Engineer: The target is a bacterial toxin of the BrnT family, possibly just one domain. Its site combines a stretch of β-sheet with nearby charged helical residues.

Target sequence: MFEWDENKRLSNLEKHNLDFVDSRLLFDGKPAITVTSAVSSETRYLTTAEISGKFYSVVWTWRGDVRRIISFRRARDEEERA

Starting binder: MLKKGKIIPLKMTKEEEKIFEKYAEKFKKMTVDEQRKLLRKLYKELYGGIEEKKLDLFIIQAWIFLEDLFNQ

Structure prediction before any mutation:
């Protein structure tokens, strides 16, 4: 289950040419690396996986049982190295 | 064939949180390469030296922090 802010989806699409709808591909059971960052009472996640020879990263958090997508872009070198 | 993913758990220290908050607005105006340079300098000031693998994780944590701030 996925959700997002529609204005953020459009902004991300304009900035990175990637649609939040397609971020679901990073959660389809293939190998992925997830960095978690616990701050105060909230945990945030950055998930990096390869799609068609390229690496992508999605930043997200839990809202109940639903993943809330915050950003979706090509992975940066540090994220690929991890 | 659901192979396990790798999970890297990080916890942001209060000192790191203060640094990320202090520089948040400046980071917004920087390129990714400029952010890397500043974060390397801040890491060295905070920890007294550079360990490259730990620096990568510090940078990633800064980016996670920045993305959350801009999504409010």
């Amino acid at each position: 289950m996925f959700e997002w802010d529609e204005n953020k989806r459009l902004s991300n699409l304009e900035k990175h040419n990637l649609d939040f709808v397609d971020s679901r591909l990073l959660f389809d059971g293939k190998p992925a690396i997830t960095v978690t960052s616990a701050v105060s009472s909230e945990t945030r996640y950055l998930t990096t996986a390869e799609i068609s020879g390229k690496f992508y990263s999605v930043v997200w958090t839990w809202r109940g049982d639903v993943r809330r997508i915050i950003s979706f872009r090509r992975a940066r070198d540090e994220e690929e190295r991890a | 064939m659901l192979k396990k993913g790798k999970i890297i758990p990080l916890k942001m220290t209060k000192e790191e949180e203060k640094i990320f908050e202090k520089y948040a607005e400046k980071f917004k105006k920087m390129t990714v390469d400029e952010q890397r340079k500043l974060l390397r300098k801040l890491y060295k000031e905070l920890y007294g030296g550079i360990e490259e693998k730990k620096l990568d994780l510090f940078i990633i944590q800064a980016w996670i922090f920045l993305e959350d701030l801009f999504n409010q």

Analyst: The binder pairs a strand with that sheet and lays a helix alongside. Structures and outcomes here are model predictions, so experiments might show something different.

Engineer: The first candidate combines K3L and D68W. Binder Lys3 grazes target Gly29, while binder Asp68 forms a salt bridge with Arg44 near the like-charged Glu42. Does binding drop?

Analyst: No, predicted binding climbs sharply, making this the current lead. Leu3 rests on target Thr34 and Trp60. Trp68 hydrogen-bonds to Glu42 and lies against it, Arg44, Thr61 and Ile70. Added packing or reduced repulsion could contribute, but neither replacement can be credited alone.

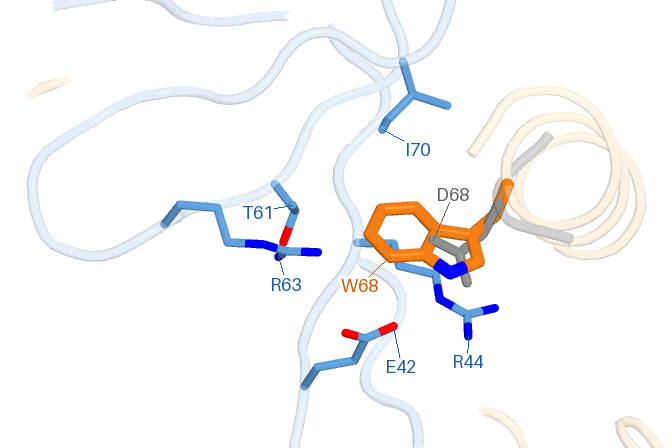
D68W beside target Glu42, Arg44, Thr61 and Ile70, with the old side chain gray, the new one orange and target residues blue. The close-ups each come from a single predicted structure, whose polar contacts are dashed; a bond that most other predictions lack is treated as absent in the text.

Engineer: Helical Ile60 touches target Val35, Glu78 and Glu79. Does I60V make a better or worse binder?

Analyst: Neither; the prediction is comparable, so Ile60 stays. Valine reaches the same partners, suggesting the extra carbon is dispensable.

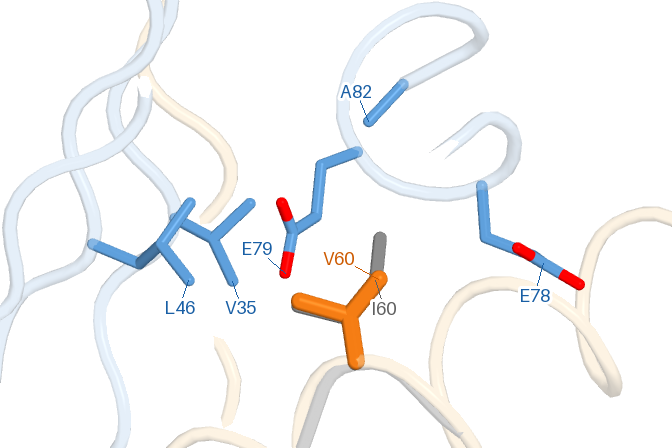
I60V with target Val35, Glu78 and Glu79.

Engineer: Met12, just past the binder's strand, makes a backbone hydrogen bond with target Ala38 and touches Val39. Does M12Q compromise binding?

Analyst: Yes, it is predicted to. Both contacts survive, so they don't explain the loss. Perhaps a polar amide suits Val39 less than methionine does.

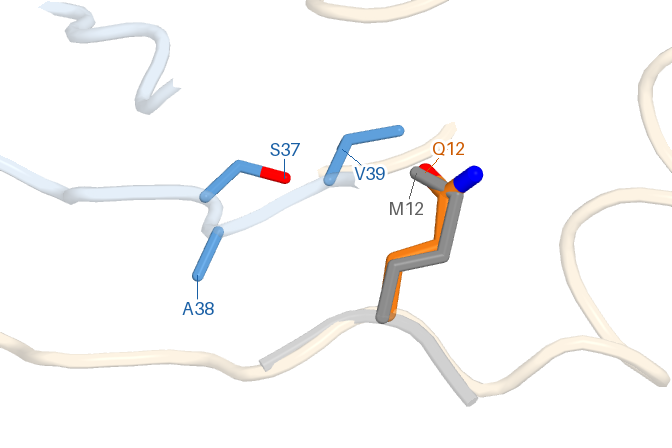
M12Q with target Ala38 and Val39.

Engineer: Gain, loss or no change from M12Y, at that same spot beside target Ala38 and Val39?

Analyst: A large predicted loss. Tyrosine touches Val39 but loses the backbone bond to Ala38. A bulky ring may fit poorly where flexible methionine sits well.

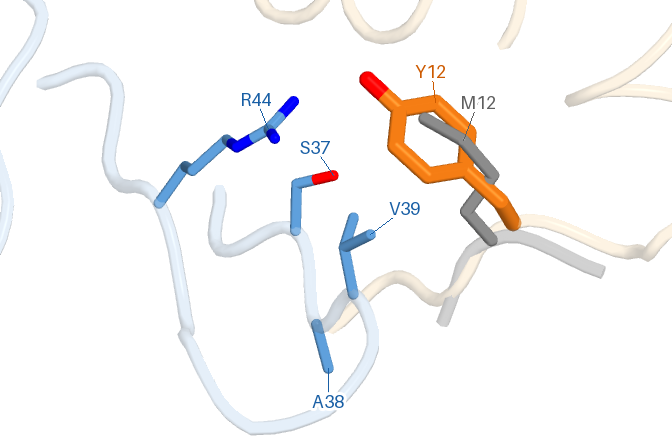
M12Y with target Ser37, Ala38 and Val39.

Engineer: Helical Glu67 touches target Val59, hydrogen-bonds to Ser71 and pairs with Arg73's charge. If the current lead acquires E67H, which way does binding move?

Analyst: Steeply downward, the prediction says. Histidine keeps the Val59 and Ser71 contacts but offers Arg73 a hydrogen bond instead of a salt bridge. Negative charge probably matters here.

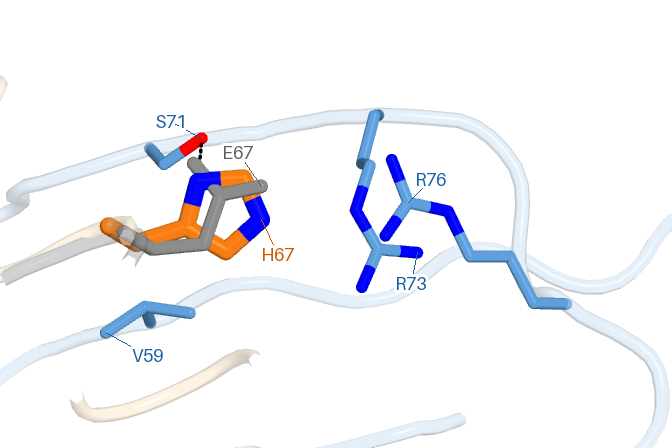
E67H with target Val59, Ser71 and Arg73.

Engineer: Gly5, in the loop before the binder's strand, brushes target Ala32. Does binding drop with G5N?

Analyst: No, it climbs in the model, and this becomes the current lead. Asn5 hydrogen-bonds to Ala32's backbone, plausibly securing the start of the strand pairing, although binder Leu3 leaves target Trp60.

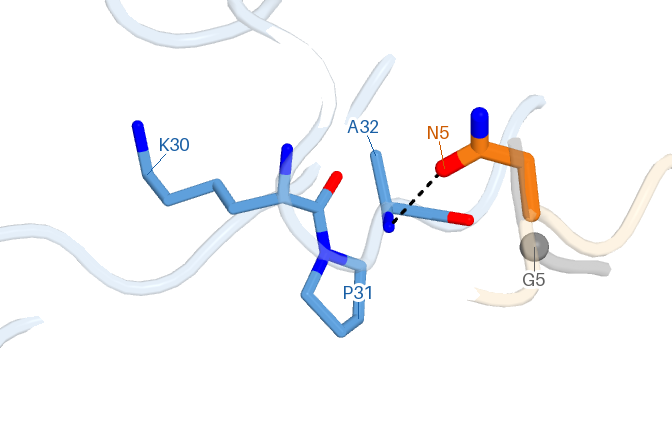
G5N with target Lys30, Pro31 and Ala32.

Engineer: Arg36, on the binder's second helix, forms a salt bridge with target Glu78. Is the binder better or worse with R36E?

Analyst: Worse, as computed. Glutamate puts negative charge beside Glu78, presumably turning attraction into repulsion.

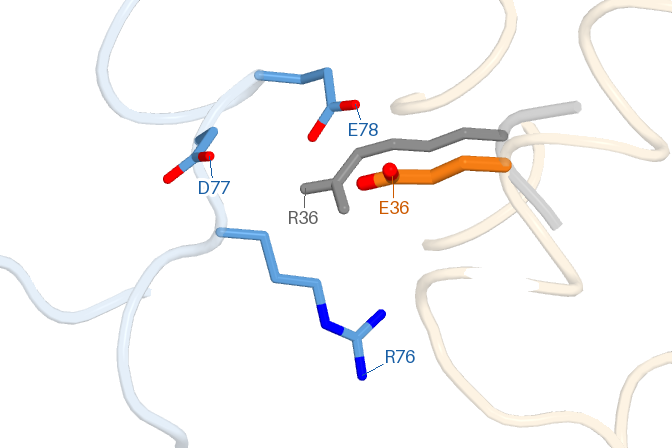
R36E with target Arg76, Asp77 and Glu78.

Engineer: Binder Trp68 now contacts target Glu42, Arg44 and Ile70. Does W68S compromise binding?

Analyst: No, the prediction roughly matches the current lead, which keeps Trp68. Serine touches only Arg44, while binder Glu67 gains a salt bridge with target Arg76. The ring seems dispensable, so the earlier gain may owe more to removing aspartate or adding Leu3.

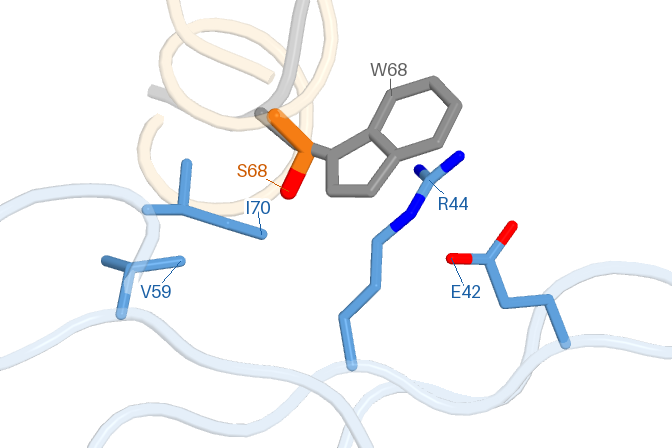
W68S with target Glu42, Arg44 and Ile70.

Engineer: Val32, on the second helix, leans on target Arg76. Gain, loss or no change from V32L?

Analyst: No real change is predicted, and Val32 remains. Leucine also meets Arg76, apparently without profiting from its size.

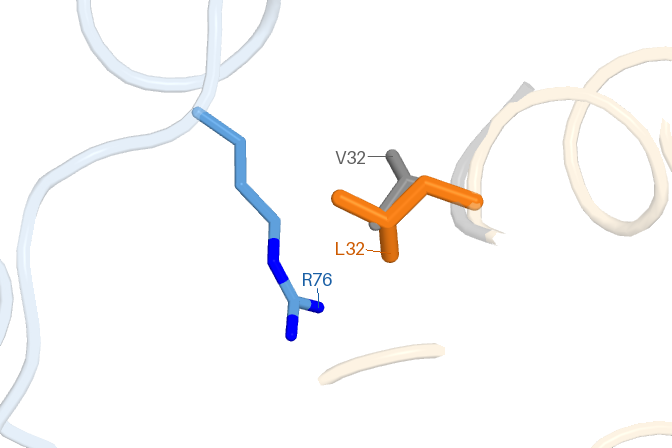
V32L with target Arg76.

Engineer: Take M12S with D56T. Binder Met12 holds target Ala38 and Val39; helical Asp56 forms a salt bridge with Arg81 but sits against Glu78. Which way does binding move?

Analyst: Far downward, in the model. Ser12 has no lasting target contact, and Thr56 touches Glu78 without the Arg81 bridge. Loosening the strand's end is a plausible cause, but the two effects can't be separated.

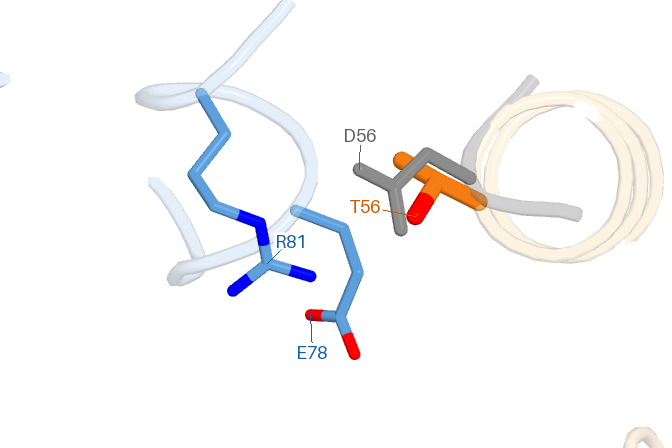
D56T with target Glu78 and Arg81.

Engineer: With binder Asp56 still between target Glu78 and Arg81, does D56K alone make binding drop?

Analyst: No, predicted binding rises, and this is now the current lead. Lys56 lies against Glu78 without a salt bridge, and binder Lys6 gains a hydrogen bond to target Ala82's backbone. Relieving repulsion may outweigh losing Arg81. Threonine also removed that charge, but M12S could have masked any benefit.

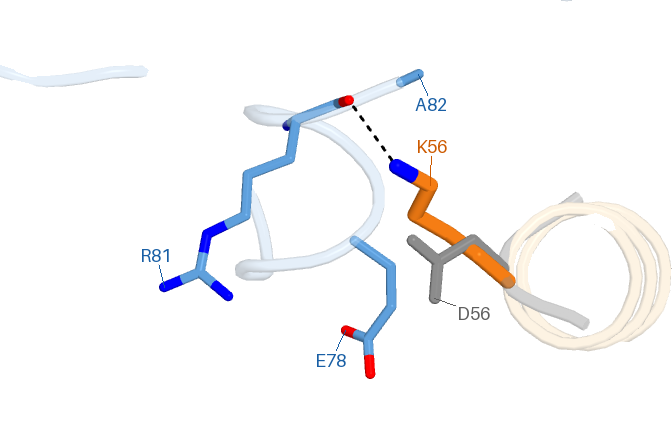
D56K with target Glu78, Arg81 and Ala82.

Engineer: Loop residue Lys4 only skims target Pro31 and Ala32. Better or worse with K4A?

Analyst: Neither, by prediction, so lysine stays. Alanine skims the same residues, suggesting this side chain contributes little.

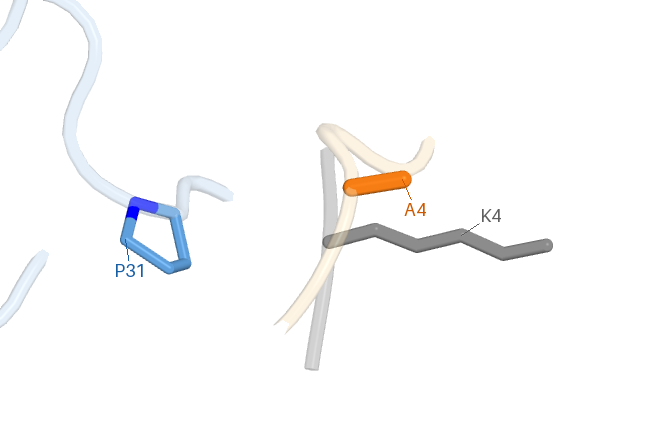
K4A with target Pro31.

Engineer: Back to binder Glu67, with its target partners Val59, Ser71 and Arg73. Does E67D compromise binding?

Analyst: No, it is expected to match the current lead, which keeps Glu67. Aspartate preserves those contacts, including the salt bridge. Given the histidine result, charge seems more important than length.

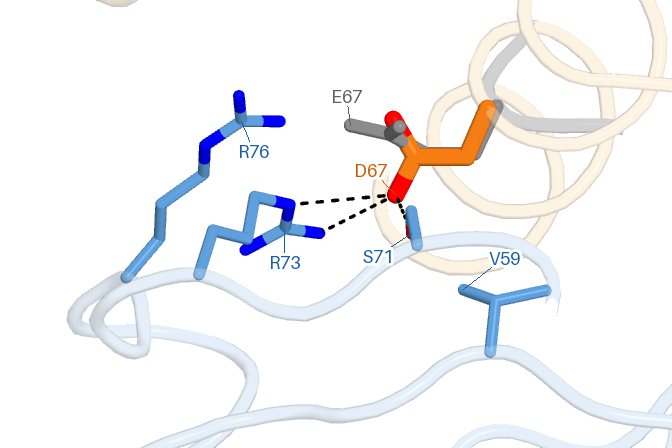
E67D with target Val59, Ser71 and Arg73.

Engineer: Strand residue Ile7 grazes target Thr34 and Thr36, and binder Arg36 pairs with Glu78. Gain, loss or no change from I7V plus R36K?

Analyst: Essentially no predicted change, and neither is kept. Val7 stays peripheral and Lys36 maintains the salt bridge, consistent with either positive residue serving.

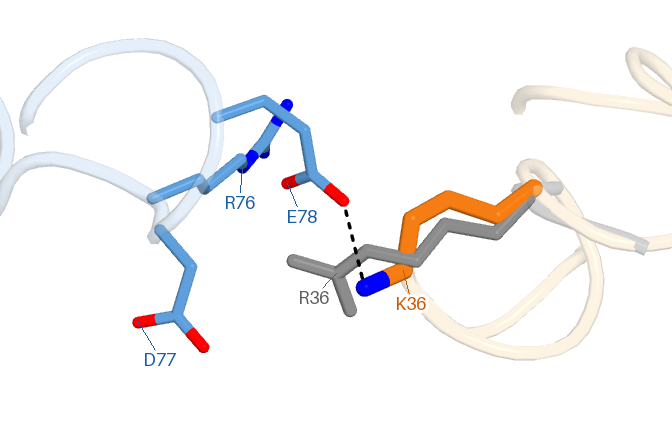
R36K with target Arg76, Asp77 and Glu78.

Engineer: Leu2, near the binder's tip, has no persistent target contact. Where would L2Y move binding?

Analyst: Probably nowhere; the prediction stays flat and Leu2 remains. Tyrosine finds no stable partner either.

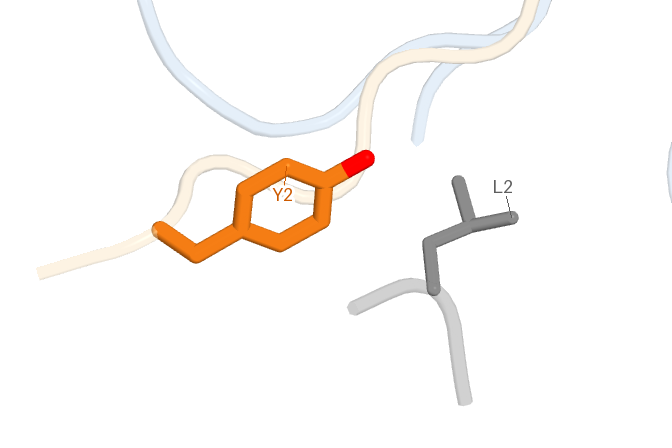
L2Y, with the old binder laid onto the new pose and no target residue close enough to draw.

Engineer: Binder Asn5 hydrogen-bonds to target Ala32's backbone. Does binding drop with N5L?

Analyst: Yes, the modelled binding drops. Leucine merely brushes Lys30 and Ala32. Like glycine, it has no side-chain hydrogen-bonding group, which likely explains asparagine's advantage.

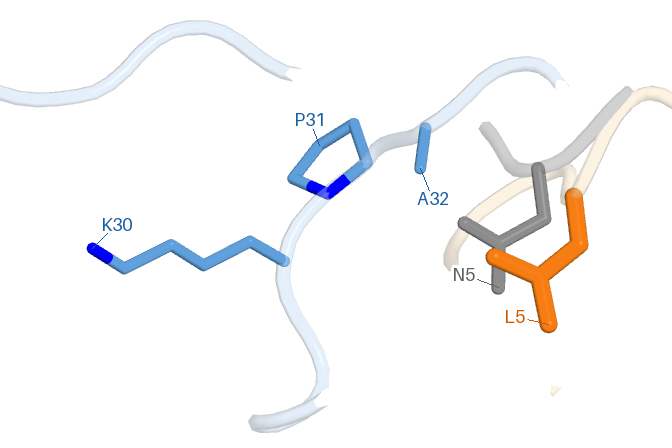
N5L with target Lys30, Pro31 and Ala32.

Engineer: Strand residue Leu10 covers target Val35 and makes backbone bonds to Thr36 and Ala38, while binder Met12 meets Ala38 and Val39. Better or worse with L10E and M12L?

Analyst: A worse binder is predicted. Leu12 retains methionine's contacts, but Glu10 loses Val35 and the Thr36 bond. Charge may suit this hydrophobic spot poorly, though neither replacement is isolated.

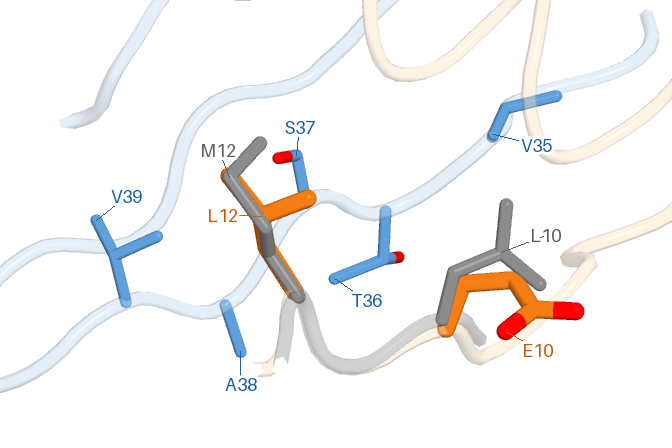
L10E and M12L with target Val35, Thr36, Ala38 and Val39.

Engineer: Which design comes out best overall?

Analyst: The one carrying K3L, G5N, D56K and D68W. It is predicted to bind far better than the start, with a confidently modelled interface.

Final binder: MLLKNKIIPLKMTKEEEKIFEKYAEKFKKMTVDEQRKLLRKLYKELYGGIEEKKLKLFIIQAWIFLEWLFNQ

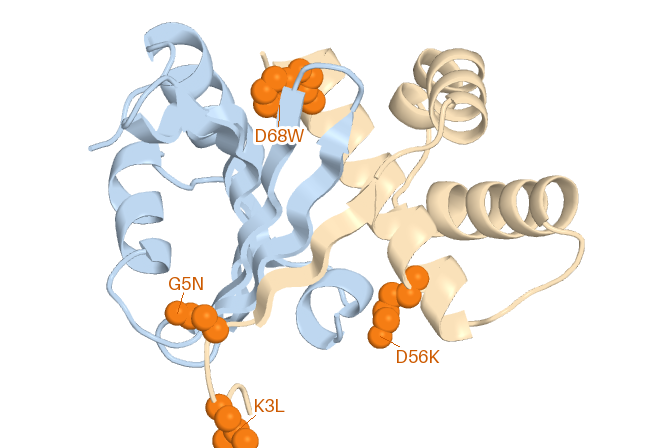
The final complex, with the target pale blue, the binder pale orange and side chains that differ from the start as orange spheres.

Engineer: So what does this target want from a binder?

Analyst: The predictions favor a strand whose Lys6, Ile8, Leu10 and Met12 pair with the target's backbone from Ala32 to Ala38. At its ends, they favor hydrogen-bonding Asn5 and flexible, nonpolar Met12. Binder Ile8, Leu10, Ile60 and Ile64 cover target Val35, and Trp63 lies against Arg76, Glu78 and Glu79, though of these only position 60 is varied alone.

They also favor positive side chains at binder positions 36 and 56, facing target Glu78, and an acidic one at 67, facing Arg73. Position 68 accepts tryptophan or serine. They disfavor acids beside Glu78, histidine at 67, glycine or leucine at 5, glutamine or tyrosine at 12 and, less certainly, glutamate at 10.